# Mutating a nanobody against an Actinomycetes DUF3892 protein

The target was a DUF3892 domain-containing protein from Actinomycetes.

Target sequence: MAEYEIVCTVQTGCTAGGHILAVGRGGDVLRVDDVYTSMDNGDRYFTDADGRKAYVRKWACTCGVGTLKSAADATLRNNLDSLPLCG

Starting nanobody sequence: EVQLVESGGRLVRTGGSLRLSCAASGRTSSIYATGWFRQAPGKEREVVAAIFPHWDLTWHADFVKGRFTISRDNAKNTVYLQMNSLKPEDTAVYYCAAADRPVGTDEDYDYWGQGTQVTVSS

Co-folded model of the target and the binder:
């Protein structure tokens, strides 16, 4: 069981706005499906802004596709939507 | 700087299969993402699938998952959409689009093809 920090996201457009497809952790980019499998195996994922951690959970966007969502308040800098896009 | 040409759209029966092609030319080494989009009459354009060559990452919308597959021929700068088990609701104009920078929305795709009509009859 491990904890991983997410530092960037890969997104695509959908009718309701961006949809997270993959996340960057520790030099790797992982697909959301692989993150789901990792979480099912007991691993945890979080964002961190200025020492404030927010853990990540599975989510479905309004376009019907599985994605991830941060537990952080949408106004906080450690929200997944506030992370830079992976370059 | 990037030009896209779709091909392969036609009339098919329900349950049929079809492969769309999107040939890219120009500064193709700069492509960050290529997506397939579709728009049916009276509906908003929607993303169907996307591919991100830097990570060999593919994505498919839930409404096509298990039926459509996006793929890329690394040598030919061509992206495909294999469409199986077609239904009348798949009837639409299909567009390929590419971005040469990170994408967050449809508006980040700067290069678009002219579209190819797919019609699925009952």
């Amino acid at each position: 069981m491990a904890e991983y920090e997410i530092v960037c996201t890969v997104q695509t457009g959908c009718t309701a706005g961006g949809h997270i497809l993959a996340v960057g952790r520790g030099g790797d980019v992982l697909r959301v499906d692989d993150v789901y499998t990792s979480m099912d195996n007991g691993d945890r994922y979080f964002t961190d802004a200025d020492g404030r951690k927010a853990y990540v959970r599975k989510w479905a966007c309004t376009c019907g596709v599985g994605t991830l969502k941060s537990a952080a308040d949408a106004t906080l800098r450690n929200n997944l939507d506030s992370l830079p896009l992976c370059g | 700087e990037v030009q896209l040409v779709e091909s392969g759209g036609r009339l098919v029966r329900t349950g049929g299969s079809l492969r769309l092609s999107c040939a890219a030319s120009g500064r193709t080494s700069s492509i960050y993402a290529t997506g397939w989009f579709r728009q049916a009459p009276g509906k908003e354009r929607e993303v169907v699938a996307a591919i991100f060559p830097h990570w060999d990452l593919t994505w498919h919308a839930d409404f096509v998952k298990g039926r459509f597959t996006i793929s890329r021929d690394n040598a030919k700068n061509t992206v495909y959409l294999q469409m199986n088990s077609l239904k009348p609701e798949d009837t639409a104009v299909y567009y390929c689009a590419a971005a040469d920078r990170p994408v967050g929305t449809d508006e980040d795709y700067d290069y678009w093809g002219q579209g190819t009509q797919v019609t699925v009859s009952s």

Nothing was measured in a lab: every structure and every outcome below was a computational prediction.

## Val103→Ile

The predicted interaction of the Val103→Ile mutant gained strength over the starting design. In the binder's CDR3, valine had grazed target Gln11 and Leu85, and isoleucine also reached Thr12. Its extra carbon probably filled a little unused space. This mutant became the incumbent, the design on which further mutations were made.

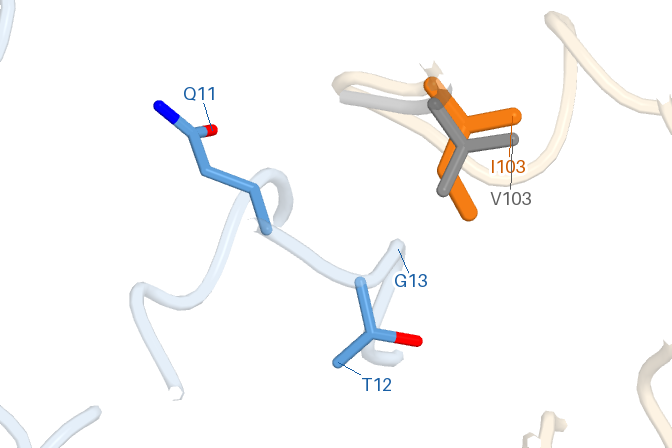
Val103→Ile, with the old side chain in gray, the new one in orange, and target Gln11, Thr12 and Gly13 in blue. Each close-up shows one of several predicted models, with close polar atoms joined by dashes; only those that persist from model to model count as bonds in the text.

## His54→Arg

Following His54→Arg, predicted binding was enhanced. The CDR2 histidine had only brushed target Gly87, whereas arginine lay against it and hydrogen-bonded to its backbone. The longer donor apparently outweighed the loss of packing between binder Trp59 and target His19, and between binder Asp62 and target Gly64. Arg54 was carried forward.

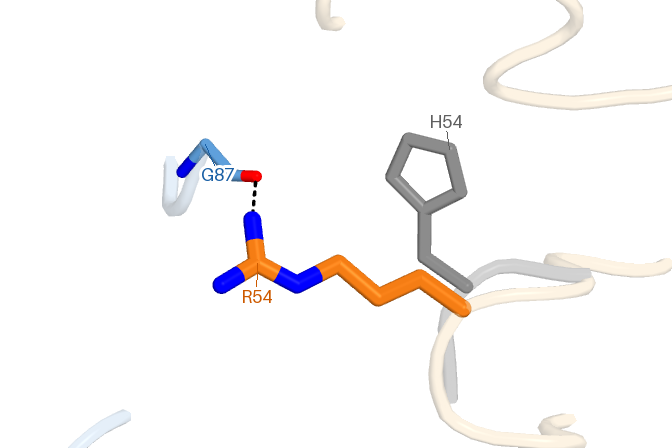
His54→Arg beside target Gly87.

## Trp55→Arg

With Trp55→Arg, modelled binding weakened sharply. This CDR2 tryptophan had spanned target Val10, Val29, Cys86 and Gly87, and the mutant could not be placed reliably on the target. A flexible, charged chain was probably a poor substitute for a broad ring on this largely nonpolar surface. Trp55 stayed.

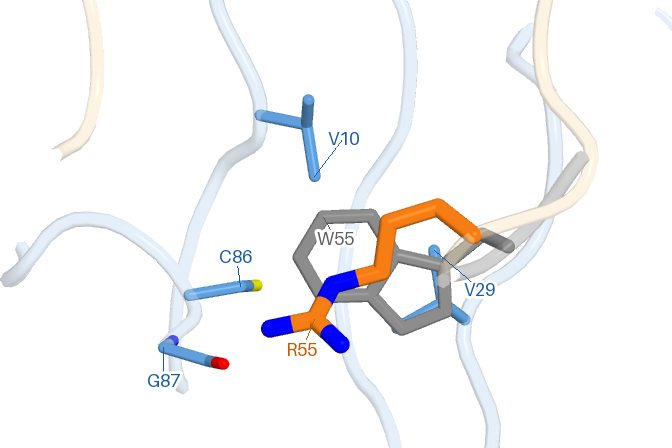
Trp55→Arg laid onto the earlier pose, with target Val10, Val29, Cys86 and Gly87.

## Leu57→Met

Once Leu57→Met was introduced, the nanobody was predicted to be a weaker binder. The CDR2 leucine had rested on target Val10, Leu21 and Arg31. Methionine kept those partners and added Ala22, so the contacts did not explain the decline. Its more flexible chain may have cost more to hold in place. Leucine was retained.

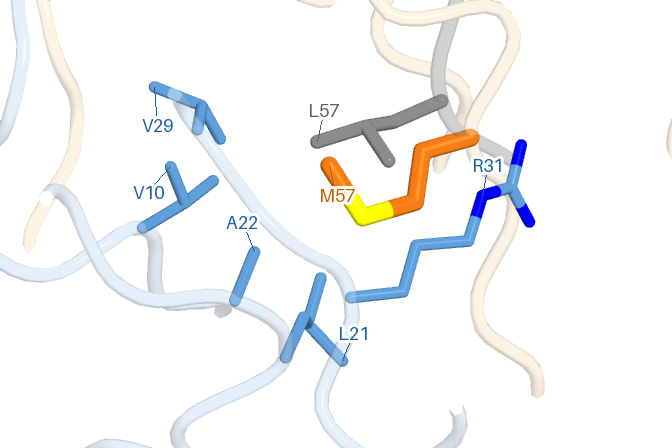
Leu57→Met among target Val10, Leu21, Ala22, Val29 and Arg31.

## Leu57→Asp

The Leu57→Asp mutant behaved in the prediction as a severely compromised binder and was dropped. Leucine's packing gave way to no dependable binding arrangement. Target Arg31 might seem to invite an acid, but putting a short, charged side chain against target Val10 and Leu21 probably cost more than any attraction could repay.

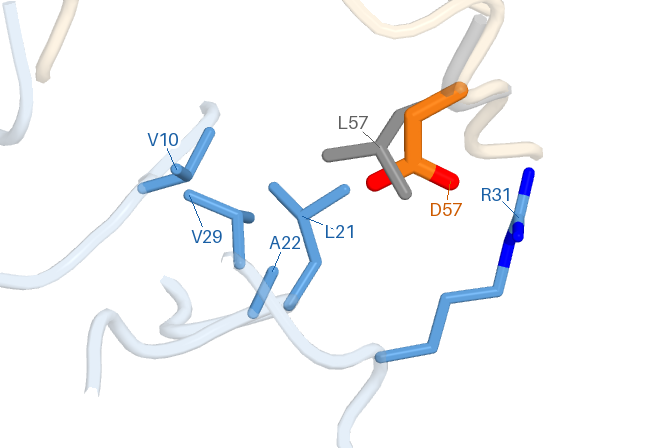
Leu57→Asp laid onto the earlier pose, with target Val10, Leu21 and Arg31.

## Ile103→Thr

The computed interaction of the Ile103→Thr mutant lost strength against the incumbent. Threonine still skimmed target Gln11 and Leu85 but no longer reached Thr12. Both side chains branch at the beta carbon, so threonine's shorter reach or polar hydroxyl was the likely drawback. The incumbent stood.

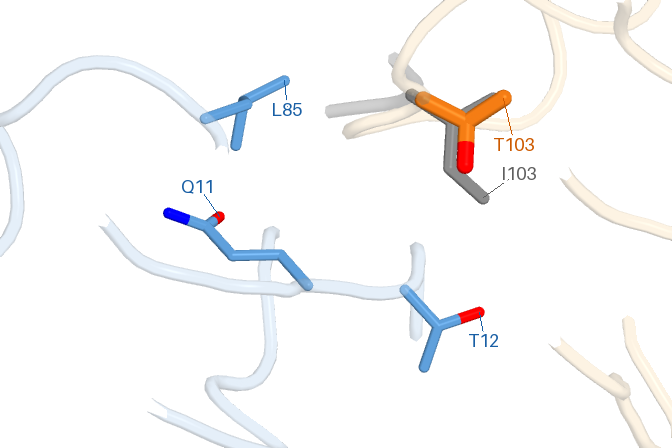
Ile103→Thr near target Gln11, Thr12 and Leu85.

## Phe52→Lys

Following Phe52→Lys, predicted binding was greatly reduced. The CDR2 phenylalanine had pressed against target Val10 and Leu21, and with lysine no trustworthy complex emerged. These aliphatic residues could offer a buried charge nothing in exchange for its lost water, a plausible reason for the result. Phe52 was kept.

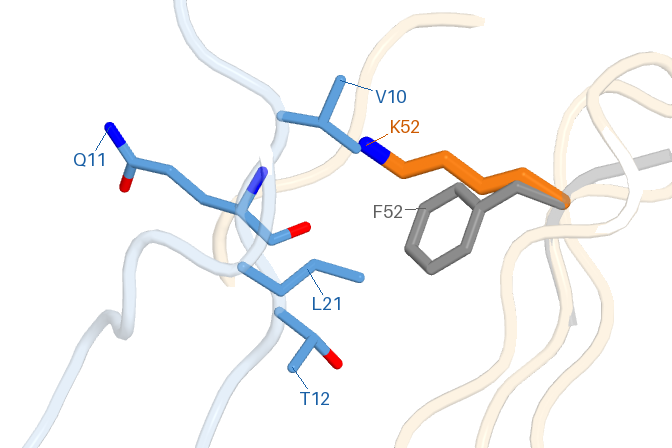
Phe52→Lys laid onto the earlier pose, with target Val10, Gln11, Thr12 and Leu21.

## Thr58→Arg, Ile103→Val and Gly104→Arg

With Thr58→Arg, Ile103→Val and Gly104→Arg together, modelled binding improved greatly. In CDR3, Gly104 had made only glancing contact with target Gln11, Gly18 and Leu85. Arginine packed against Leu85 and hydrogen-bonded to the backbone of target Leu83, a pairing that suits its long stem and polar tip.

Binder position 58, in CDR2, traded a faint contact with target Arg31 for one with Leu21, and Val103 lost touch with target Thr12. Binder Trp59 and Asp62 regained target His19 and Gly64, respectively, while binder Leu57 came off target Leu21. The contacts suggested Arg104 as the main contributor, but its effect was not isolated. All three mutations entered the incumbent.

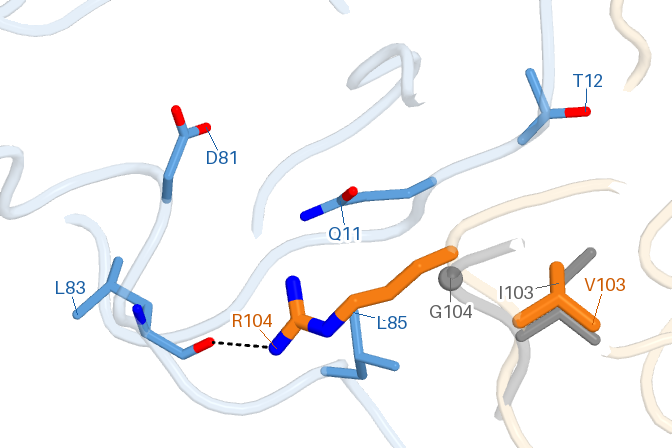
Gly104→Arg and Ile103→Val with target Gln11, Thr12, Asp81, Leu83 and Leu85.

## Phe52→Leu, Trp55→Tyr and Val103→Leu

Once Phe52→Leu, Trp55→Tyr and Val103→Leu were introduced, the nanobody became a far weaker binder in the prediction. Leu52 merely grazed target Val10 and Leu21, where the ring had packed. Tyr55 kept target Val10 and Val29 but exchanged packing on Cys86 and Gly87 for a hydrogen bond to the Gly87 backbone. Binder Tyr32 also lost its hydrogen bond to target Cys86.

There were gains, including binder Leu103 against target Thr12 and a salt bridge from binder Asp56 to target Arg31. They apparently could not offset the reduced aromatic surface, though no single mutation could be blamed. None was kept.

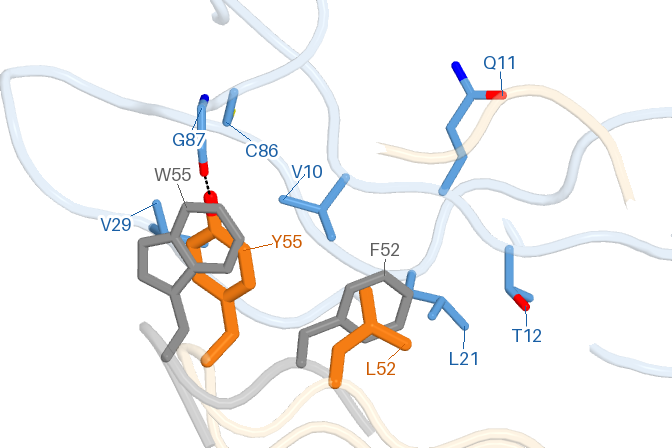
Trp55→Tyr and Phe52→Leu with target Val10, Leu21, Val29, Cys86 and Gly87.

## Phe52→Tyr, Trp55→Tyr and Val103→Ile

The mutant combining Phe52→Tyr, Trp55→Tyr and Val103→Ile was modelled as a badly compromised binder. Tyr52 stayed on target Val10 and Leu21 and added a hydrogen bond to the Gln11 backbone. Tyr55 again swapped some packing for a bond to target Gly87, Ile103 made only light contacts, and binder Trp59 left target His19. New hydrogen bonds were thus no guarantee of a better design, and the set was discarded.

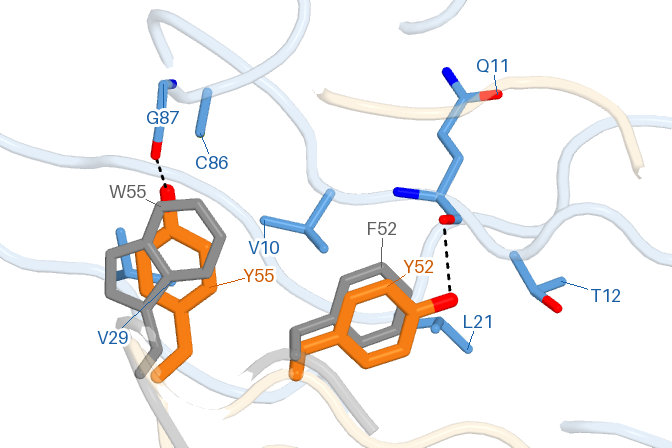
Trp55→Tyr and Phe52→Tyr with target Val10, Gln11, Leu21, Val29 and Gly87.

## Trp55→Tyr

The predicted interaction of the lone Trp55→Tyr mutant lost strength against the incumbent. Tyrosine covered target Val10 and Val29 and bonded to the Gly87 backbone, but lacked tryptophan's packing on Cys86 and Gly87. The larger ring's coverage seemed worth more than the hydrogen bond, and Trp55 remained.

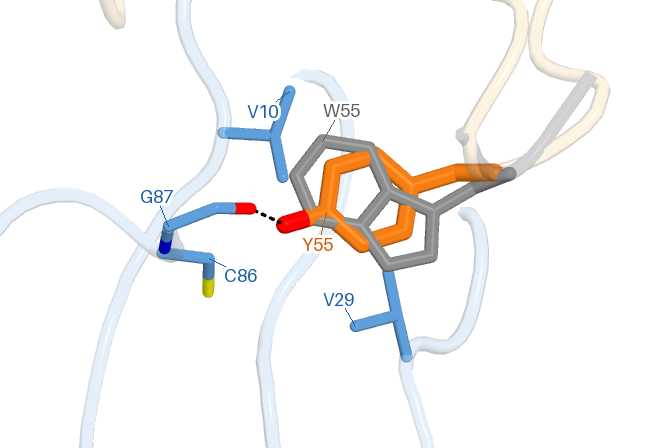
Trp55→Tyr against target Val10, Val29, Cys86 and Gly87.

## Pro102→Ala

Following Pro102→Ala, computed binding was essentially unaltered. Alanine sat against target Leu85 just as the CDR3 proline had, suggesting that a small nonpolar side chain sufficed without the ring's rigidity. The incumbent kept its proline.

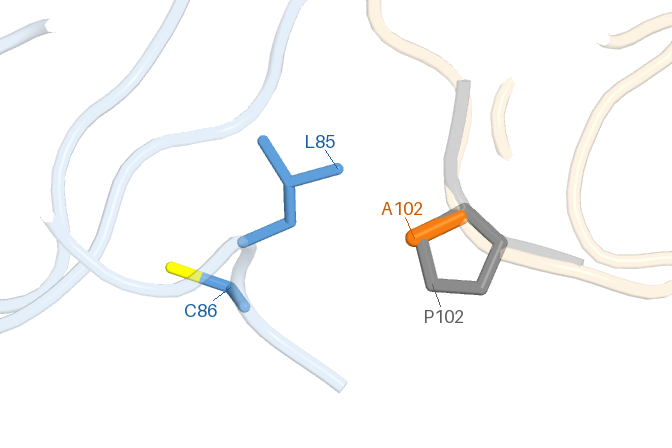
Pro102→Ala beside target Leu85 and Cys86.

## Arg104→Glu

With Arg104→Glu, predicted binding weakened drastically. Arginine had bonded to the target's Leu83 backbone and leaned on Leu85, while the mutant found no convincing placement. Glutamate's carboxylate cannot donate such a bond, and nearby target Asp81 may have repelled it. Arg104 was retained, although a charge reversal could not reveal how much it had added over glycine.

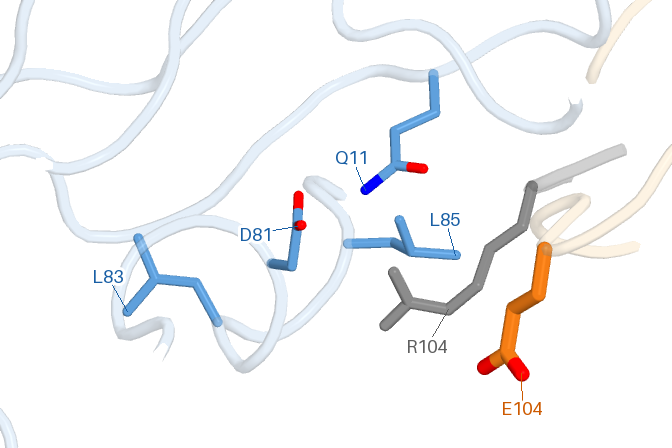
Arg104→Glu laid onto the earlier pose, with target Gln11, Asp81, Leu83 and Leu85.

## Phe52→Tyr

Once Phe52→Tyr was introduced alone, the nanobody was predicted to be a much weaker binder. Tyrosine preserved the packing on target Val10 and Leu21 and gained a bond to the Gln11 backbone, so the contacts offered no explanation. The hydroxyl may have been costly to bury or accommodate. This mutation could account for much of the decline in the earlier double-tyrosine mutant, and it was rejected.

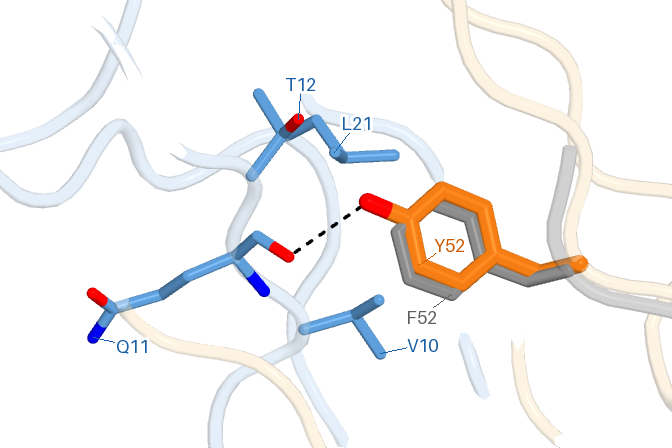
Phe52→Tyr among target Val10, Gln11, Thr12 and Leu21.

## Leu57→Glu, Arg104→Ser and Asp106→Leu

The mutant carrying Leu57→Glu, Arg104→Ser and Asp106→Leu behaved computationally as a heavily compromised binder, with no reliable bound structure. Leu57 had packed against target Val10, Ala22 and Arg31, Arg104 had engaged target Leu83 and Leu85, and CDR3 Asp106 had just brushed target Gly13. A charge at 57 and lost reach at 104 were plausible causes, but the effects could not be separated. The incumbent was unchanged.

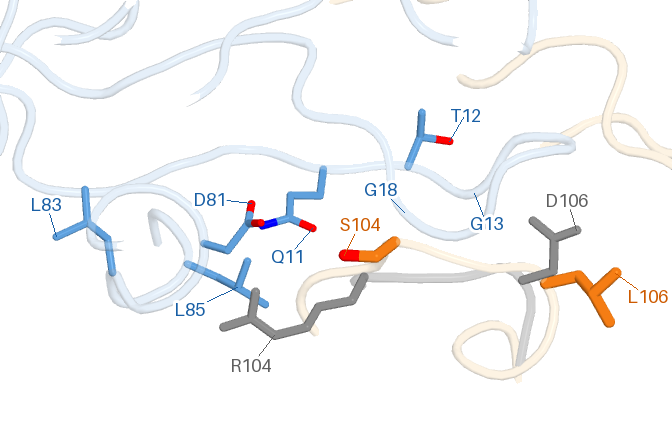
Arg104→Ser and Asp106→Leu laid onto the earlier pose, with target Gly13, Asp81, Leu83 and Leu85.

## Val103→Ile alongside Arg58 and Arg104

The modelled interaction of this Val103→Ile mutant gained strength over the incumbent. Isoleucine again added target Thr12 to valine's light contacts with Gln11 and Leu85, and binder Phe52 now packed against Thr12 too. The earlier change to valine had therefore probably been a passenger in a favorable combination. Ile103 was carried forward.

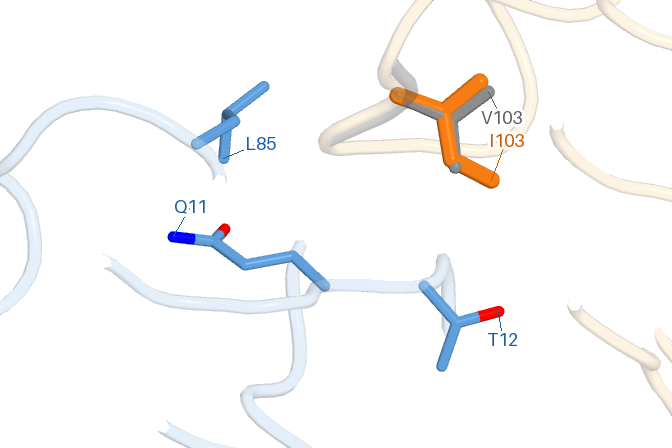
Val103→Ile near target Gln11, Thr12 and Leu85.

## Leu57→Ala

Following Leu57→Ala, predicted binding fell steeply, and the mutant's position on the target was uncertain. A methyl group was presumably too short to replace leucine against target Val10, Ala22 and Arg31. Since alanine added no charge, the result suggested that this site needed nonpolar bulk in its own right. Leu57 stayed.

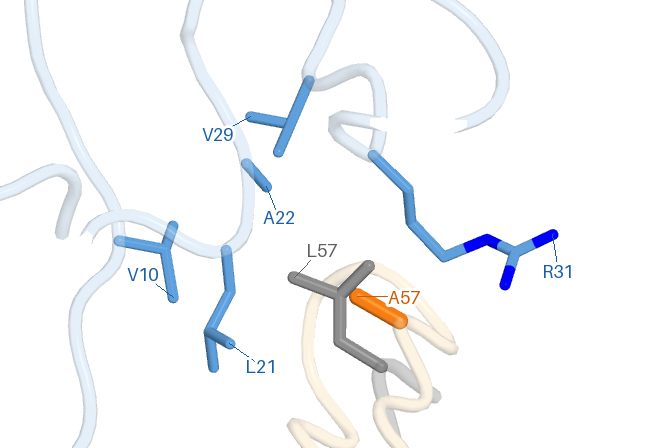
Leu57→Ala laid onto the earlier pose, with target Val10, Ala22 and Arg31.

## Phe52→Val, Trp55→Phe and Leu57→Ile

With Phe52→Val, Trp55→Phe and Leu57→Ile, computed binding weakened greatly. Val52 made no lasting contact where phenylalanine had covered target Val10, Thr12 and Leu21. Phe55 held target Val10 and Val29 but not Cys86 or Gly87, and Ile57 exchanged target Ala22 for Leu21. Binder Trp59 also lost target Cys14.

New contacts, including a salt bridge between binder Asp56 and target Arg31, did not compensate. All three replacements were hydrophobic, so size and shape appeared to matter as well, though their shares of the loss were unknown. The set was dropped.

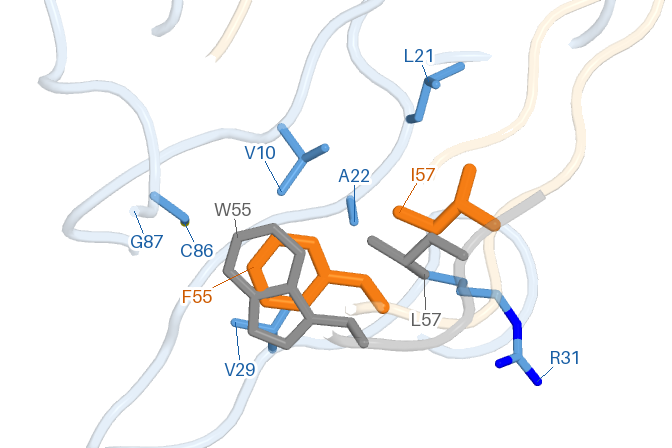
Trp55→Phe and Leu57→Ile with target Val10, Leu21, Val29, Arg31, Cys86 and Gly87.

## Trp59→Lys

Once Trp59→Lys was introduced, the nanobody was expected to be a far weaker binder. This CDR2 tryptophan had stretched across target Thr12, Cys14, His19, Leu21 and Val65, and the mutant yielded no credible complex. A narrow, charged side chain probably could not cover so wide a patch. Trp59 was kept.

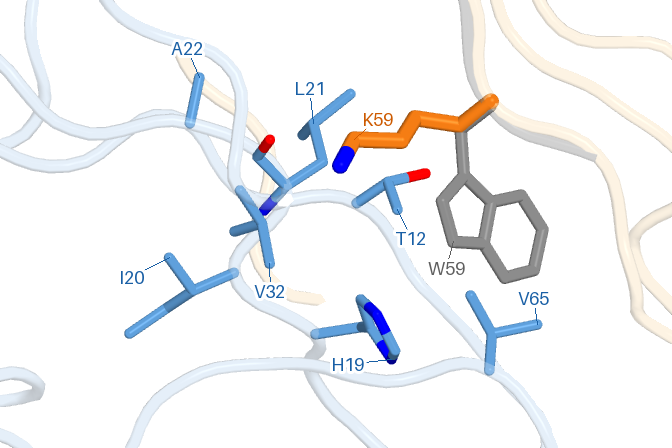
Trp59→Lys laid onto the earlier pose, with target Thr12, His19, Leu21 and Val65.

## The final design

The best design carried His54→Arg, Thr58→Arg, Val103→Ile and Gly104→Arg. It was predicted to bind far better than the starting nanobody, with a confidently modelled interface.

Final sequence: EVQLVESGGRLVRTGGSLRLSCAASGRTSSIYATGWFRQAPGKEREVVAAIFPRWDLRWHADFVKGRFTISRDNAKNTVYLQMNSLKPEDTAVYYCAAADRPIRTDEDYDYWGQGTQVTVSS

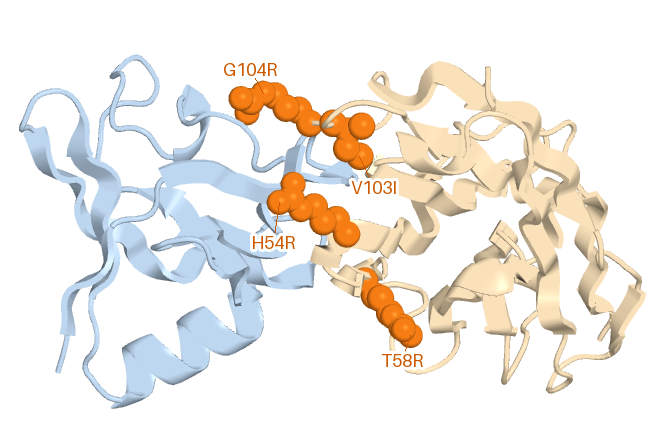
The whole final complex, with the target in pale blue, the binder in pale orange and the side chains that differ from the start as orange spheres.

## What this target wants from a binder

The predictions favored a hydrophobic CDR2 core of Phe52, Trp55, Leu57 and Trp59, covering the target surface around Val10, Thr12, Leu21 and Val29. They preferred a ring without a hydroxyl at 52, broad indoles at 55 and 59, and leucine over methionine or alanine at 57.

Around that core, they favored long hydrogen-bond donors that reached the target's backbone: binder Arg54 to target Gly87, and binder Arg104 to target Leu83. Isoleucine was preferred to valine or threonine at binder position 103, while 102 accepted proline or alanine against target Leu85. Binder Arg58 was never tested alone, and binder Tyr32 and Asp62, which met target Cys86 and Gly64 respectively, were never varied.

The predictions disfavored charged or smaller side chains in the core, an acid at 104, and tyrosine at 52 or 55, even when it brought a new hydrogen bond.